Substitutions in an antibody Fv against a putative transcriptional regulator from Bacillales

A lysine on one helix of the target, a putative transcriptional regulator from Bacillales, meets this antibody through charge, hydrogen bonding and nonpolar packing at once. Nothing here is measured: the structures and outcomes are all computed predictions.

Target: MKKEKRWILIELRKNMSMSQKDVVTTLREDFGIKITDSYYGMIEQGVRNPSLKLALSIAKIFNSNPEEIFFKQKYNKTLCGREVI

Starting design: VH: EVQLVQSGAEVKKPGASVKVSCKASGYNSTRGLIHWVRQAPGQGLEWIGGILQTVGKAKYRQKFQGRVTMTADTSTSTVYMELSSLRSEDTAVYYCARDGFDIEPIVLGIALDVWGQGTLVTVSS VL: DVQVTQSPSSLSASVGDRVTITCRSSQSLTNSFGYKGLSWYLHKPGKAPQLLIYEASTRASGVPDRFSGSGSGTDFTLTISSLQPEDFATYYCMQSVYQPDTFGQGTKVEIK

Predicted complex (target, then binder):
Amino acid sequence: MKKEKRWILIELRKNMSMSQKDVVTTLREDFGIKITDSYYGMIEQGVRNPSLKLALSIAKIFNSNPEEIFFKQKYNKTLCGREVI
Amino acid sequence: EVQLVQSGAEVKKPGASVKVSCKASGYNSTRGLIHWVRQAPGQGLEWIGGILQTVGKAKYRQKFQGRVTMTADTSTSTVYMELSSLRSEDTAVYYCARDGFDIEPIVLGIALDVWGQGTLVTVSS
Amino acid sequence: DVQVTQSPSSLSASVGDRVTITCRSSQSLTNSFGYKGLSWYLHKPGKAPQLLIYEASTRASGVPDRFSGSGSGTDFTLTISSLQPEDFATYYCMQSVYQPDTFGQGTKVEIK
């Protein structure tokens, strides 16, 4: 099974000049979602799939459509309401 | 309740810069995304950009890229928008507005639930 | 840019009238889970805009029941069931699903 990097997500982050740590900080401080820098990195690499809550929160950080970031990949299954820390 | 209070009206000449402040007060006043929206005379509302206060990172509409800078000072709960190389068409009322991320459930898109009073910027020779 | 177009651009109405304003988007504003990234604002001259509706149909806190929102996909509606004197204003829809965020051109509701 081949995992694809989430290139749209990576580009959105870089277009805001954000590090992966900046995303993790924003998730914690503004959304109350606690994940590690390493776990967020795995989401960008396509190794991990976010829960629906996490996917919507990340998309809101970037003011972007979560379907274009996460749900255009044929392997995304969304699990509502779960935190992944 | 969160309130946003903006700096006062400004008169500028073409080519100058203006820096508008937006001070938040109230519970969780440093959380969320602060947006800037303007309305030129006789025109509708126009989104300029937004800043994540906690990390000080901003996104700008391409039309303003290179002319606008947004900054945050969390110690004073204040966000700033600076617009440079002013032109007469930049004459507008400039609003800050907050998407506090407090609205449940988490929504798709932005809900600008708290607005500043607006700052009139007049650009004239 | 995703365009949102309001209809009508203006209307004249009397207190007590039912008013309907539409917002049409060039791209779907609804995701596969049914969430909708469209909001409605009221704006009076000399005042800040006021959030009325978010997520297409959810009233913001303190907004009277006479305001309702509906729609999905590309077509959305704001309805004022019985217009009050304080409701004469310009109304804007805003899409915030696609960058940049864009407002409709506005609908001015005037007293007849």

Numbering runs sequentially along each chain, without an antibody scheme, and VH and VL mark the binder's heavy and light chains. The lysine is target K60, which forms a salt bridge with VH D99 in CDR-H3. CDR-H2 covers a patch between target M16 and E29, while VL lies mainly along target N63 to E67. Each variant is made from, and compared with, the best design so far.

VH F101, in CDR-H3, rests against target D30, F31 and K60. Does VH F101L strengthen the binder's predicted hold on the target?

Prediction: No, binding gets weaker, and F101 stays. The variant cannot be placed reliably, so its contacts are unknown. Leucine is also hydrophobic but may be too small to replace the ring.

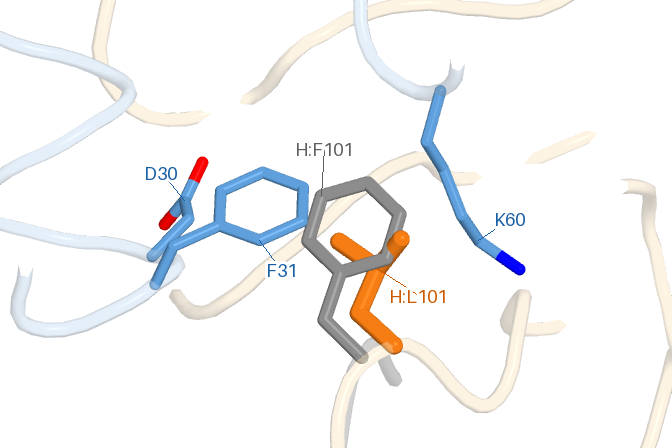
VH F101L beside target D30, F31 and K60, with the old side chain gray, the new one orange and target residues blue. Each close-up shows one of several predicted models, with close polar atoms joined by dashes; a bond that most other predictions lack is treated as absent in the text.

How does VH F101D, replacing the same ring against target D30, F31 and K60, change predicted affinity?

Prediction: It probably lowers it. The aspartate makes no lasting contact, and VL Q99 loses its hydrogen bond to the backbone of target F62. A short acid presumably offers little packing surface and may be repelled by target D30.

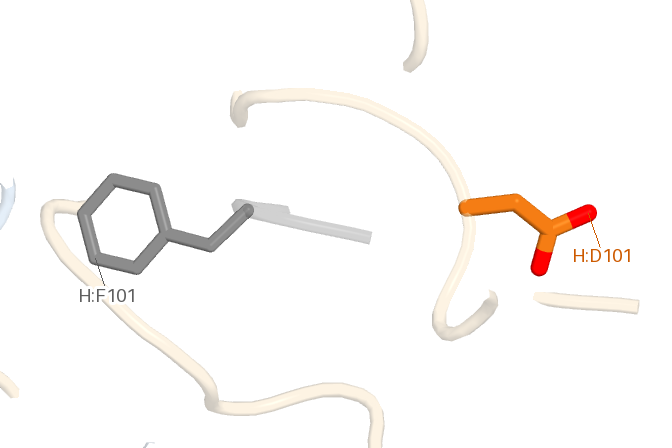
VH F101D, with the old binder superimposed on the new pose and no target residue near enough to draw.

VH V107 only grazes target K60, and VL G37, in CDR-L1, has no stable contact. Could you say whether VH V107I + VL G37W is likely to hurt the modelled interaction?

Prediction: No, it should help, and both substitutions are carried forward. VL W37 lies against target P66, VH I107 makes no consistent contact, and VH P105 now meets target F31. Aromatic rings stack well on proline, a plausible reason for the gain, but this variant does not separate the two substitutions.

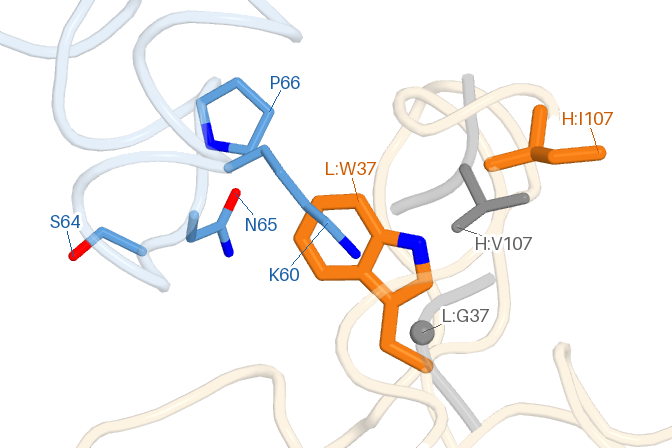
VH V107I + VL G37W with target K60, S64, N65 and P66.

VH V55, in CDR-H2, sits against target D22 and T25. How is computed binding affected by VH V55L?

Prediction: Negatively, and by a lot, so valine stays. No trustworthy pose emerges. Perhaps the space against this target helix fits a compact side chain and nothing longer.

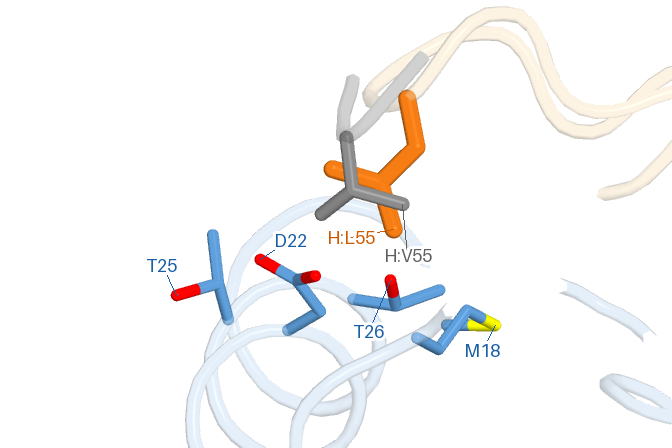
VH V55L with target M18, D22, T25 and T26.

VH G109, in CDR-H3, hydrogen bonds to target K60 through its backbone. Is the VH G109S variant expected to bind more tightly than the best design so far?

Prediction: Yes, it binds more tightly, and serine is kept. The backbone bond remains. Nearby, VH I103 takes over from VH P105 against target F31, and VH I106 gains target S57 and K60, although VH R31 and K59 lose hydrogen bonds to the target backbone. Serine is less flexible than glycine and may settle the loop into a shape that packs better.

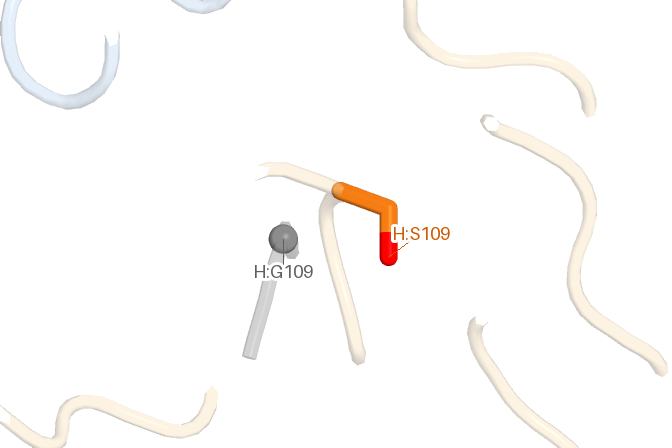
VH G109S, with no target residue near enough to draw.

VL V97, in CDR-L3, touches target N65. Is this binder improved by VL V97P?

Prediction: It appears not; binding worsens. Proline still touches target N65 and adds a hydrogen bond between their backbones. However, VH I106 shifts from target S57 and K60 to K53, and VH I107 loses the backbone bond it now makes to target K60 in the best design so far. The local gain may come at the expense of CDR-H3.

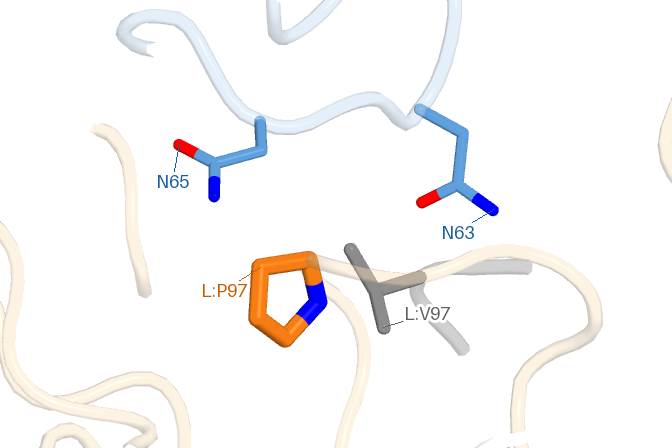
VL V97P with target N63 and N65.

VH A58, in CDR-H2, just brushes target M16, while VL N31, in CDR-L1, lies against target N65 and hydrogen bonds to it. Does VH A58I + VL N31Y strengthen the predicted hold?

Prediction: No, binding gets much weaker. The modelled arrangement is too uncertain to read. Added bulk or the loss of asparagine's hydrogen bond could be responsible, and neither substitution can be blamed alone.

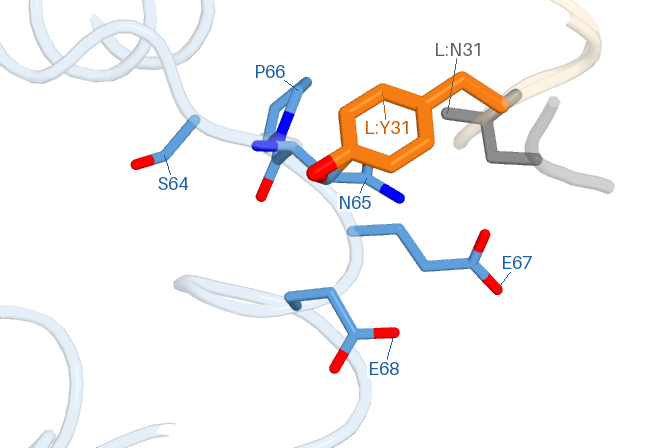
VL N31Y with target S64, N65, P66, E67 and E68.

VL S32, in CDR-L1, hydrogen bonds to target E67 through both backbone and side chain. How does VL S32N change predicted affinity?

Prediction: It probably lowers it sharply. Asparagine keeps those bonds and adds packing against target E67, and VL F33 gains contacts too. Yet VH I106 leaves target S57 and K60, and VH I107 loses its bond to that lysine. Making room for the longer side chain may displace CDR-H3.

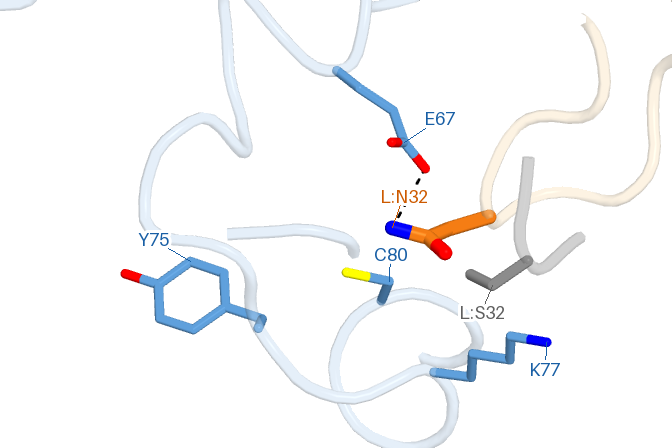
VL S32N with target E67, Y75, K77 and C80, the old binder superimposed on the new pose.

In the best design so far, VH F101 still meets target D30, F31 and K60. Could you say whether VH F101L is likely to hurt the modelled interaction in this background?

Prediction: Yes, it likely hurts it badly. Leucine reaches target F31 and K60 but not D30. VH I103 loses target F31, and VH I106 loses target L56 and S57, despite new hydrogen bonds elsewhere. The ring seems both to cover its own patch and to support the neighbouring loop.

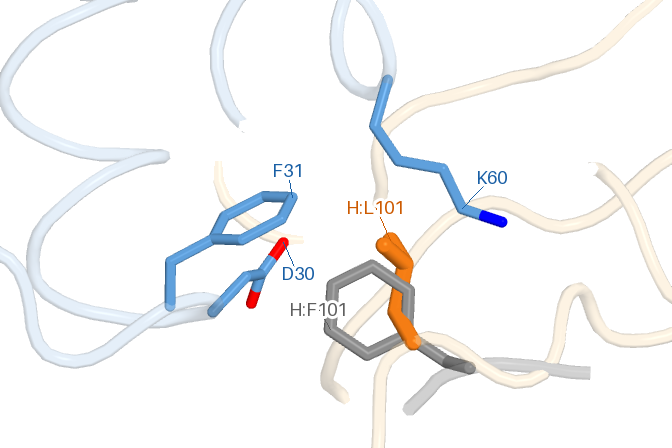
VH F101L with target D30, F31 and K60.

VH V55 rests on target D22 and T25, and VH I110, in CDR-H3, on target N63. How is computed binding affected by VH V55R + VH I110Q?

Prediction: Very negatively. There is no dependable pose to inspect. Arginine, like leucine, may be too long for VH position 55, but the polar glutamine at VH position 110 could also contribute.

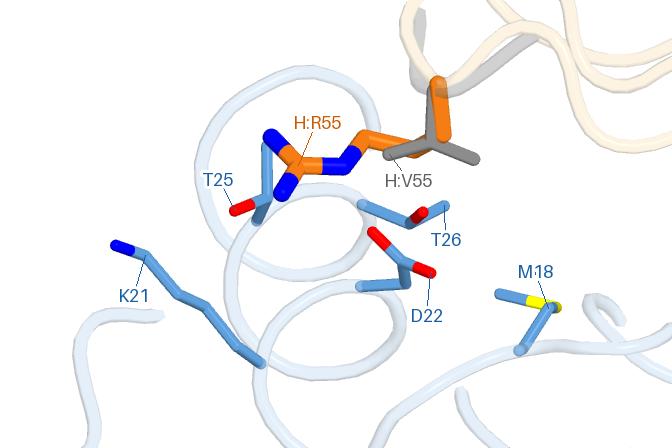
VH V55R with target M18, K21, D22, T25 and T26, the variant superimposed on the earlier design's pose.

In CDR-L1, VL F33 contacts target E67, and VL W37 covers target N65 and P66. Is the VL F33L + VL W37Y variant expected to bind more tightly than the best design so far?

Prediction: No; binding is weaker. The leucine only skims target L52, the tyrosine hardly reaches target P66, and VH I103 and I106 lose packing. Both new side chains are smaller and probably fill their spaces less well, though their separate effects are unknown.

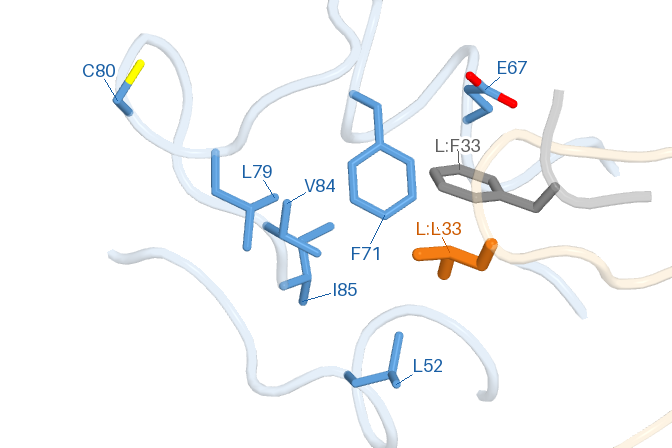
VL F33L with nearby target residues, including L52, E67 and F71.

VH I107, in CDR-H3, engages target K60 through a backbone hydrogen bond. Is this binder improved by VH I107Y?

Prediction: It appears not; binding worsens. Tyrosine spreads over target K53, L56 and S57, and the backbone bond to target K60 passes to VH I106. Meanwhile VH F101 and I103 lose target F31, and VH I106 loses target L56. The ring apparently wins its contacts by displacing its neighbours.

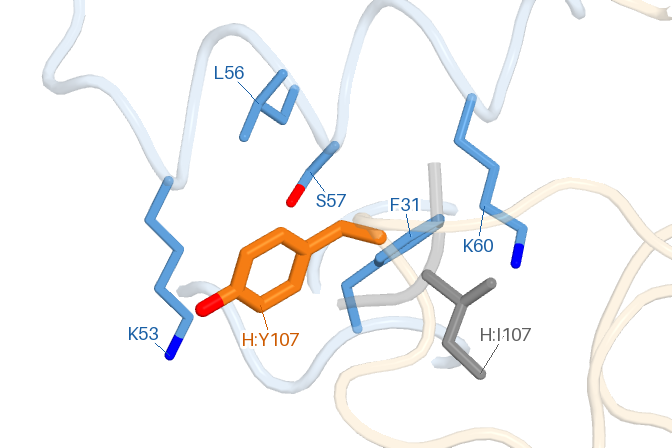
VH I107Y with target F31, K53, L56, S57 and K60, the old binder superimposed on the new pose.

VH R31, in CDR-H1, lies against target D30 and hydrogen bonds to its backbone, while VH I106 touches target L56, S57 and K60. Does VH R31Y + VH I106V strengthen the predicted hold?

Prediction: No, binding gets far weaker. Tyrosine scarcely meets target D30, and valine has no stable contact. The backbone bonds from VH G32 to target D30 and from VH I107 to target K60 also go. Both loops seem to loosen, so either substitution could account for the loss.

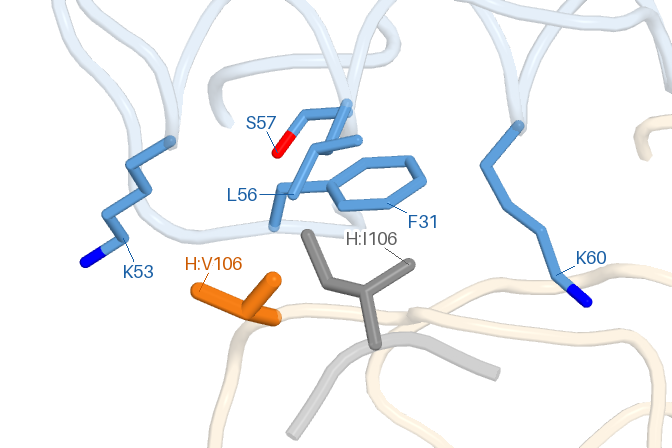
VH I106V with target F31, K53, L56, S57 and K60.

VL W37 lies over target N65 and P66. How is computed binding affected by VL W37M?

Prediction: Negatively. Methionine finds no lasting contact, VL N31 lets go of target N65, and VL F33 leaves target E67. This single substitution suggests that the broad, rigid tryptophan ring matters in itself, perhaps also by bracing CDR-L1.

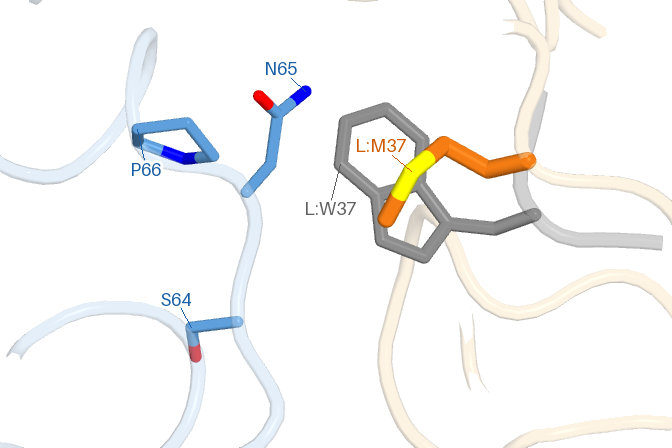
VL W37M with target S64, N65 and P66.

The patch under VH F101 includes acidic target D30 as well as target F31 and K60. Is the VH F101R variant expected to bind more tightly than the best design so far?

Prediction: No; binding is much weaker. Arginine forms no salt bridge or other stable contact with the target, and VH I106 loses target L56, S57 and K60. Repulsion from that lysine may contribute, but with leucine and aspartate also losing, the missing aromatic ring is the simplest explanation.

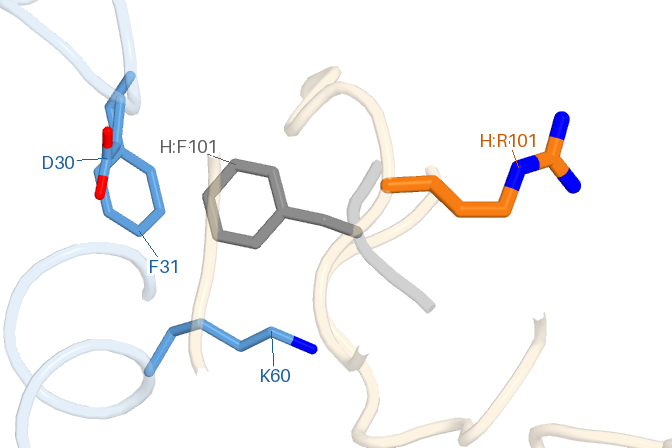
VH F101R with target D30, F31 and K60.

VH A111, in CDR-H3, has no consistent contact with the target. Is this binder improved by VH A111K?

Prediction: It appears so, and the substitution is kept. The new lysine makes only glancing contact with target K60, and the contacts do not explain the gain.

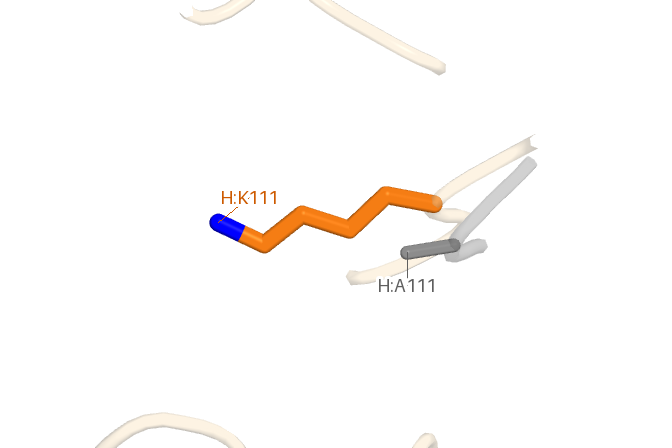
VH A111K, with no target residue near enough to draw.

The best design overall carries VH V107I + VH G109S + VH A111K + VL G37W. It is predicted to be far better than the start, and its interface is modelled with confidence.

Final design: VH: EVQLVQSGAEVKKPGASVKVSCKASGYNSTRGLIHWVRQAPGQGLEWIGGILQTVGKAKYRQKFQGRVTMTADTSTSTVYMELSSLRSEDTAVYYCARDGFDIEPIILSIKLDVWGQGTLVTVSS VL: DVQVTQSPSSLSASVGDRVTITCRSSQSLTNSFGYKWLSWYLHKPGKAPQLLIYEASTRASGVPDRFSGSGSGTDFTLTISSLQPEDFATYYCMQSVYQPDTFGQGTKVEIK

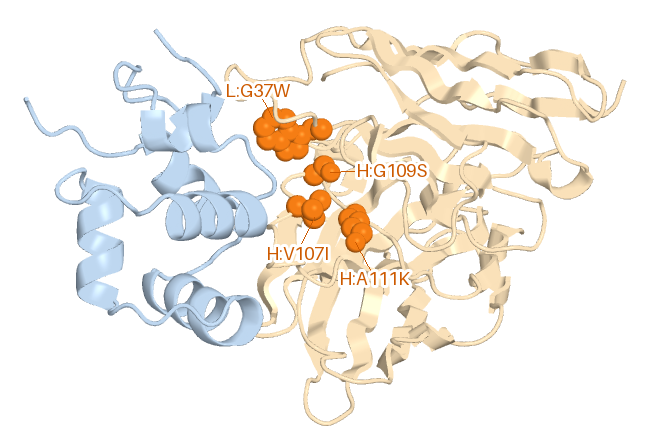
The whole final complex, with the target pale blue, the binder pale orange and side chains that differ from the start as orange spheres.

The predictions favor a CDR-H3 fitted around target K60. VH D99 supplies the opposite charge, the backbones of VH I107 and S109 supply hydrogen bonds, and VH I103, I106 and L108 lay aliphatic side chains over target F31, L56 and P66. Phenylalanine is preferred at VH 101 over every replacement tried. Serine beats glycine at VH 109 and lysine beats alanine at VH 111, though neither side chain makes a firm target contact.

On the flanks, they favor compact valine at VH 55 against target D22 and T25, tryptophan at VL 37 over target N65 and P66, and small, polar serine at VL 32 beside target E67. VH R31, I106 and I110 and VL N31 and F33 look worth keeping, though each is replaced only as part of a pair. The things to avoid are longer side chains at VH 55 or VL 32, smaller ones at VL 37, charge at VH 101, tyrosine at VH 107 and proline at VL 97. In these predictions, a new local contact does not pay when CDR-H3 gives up its packing around target F31 and K60 to make room.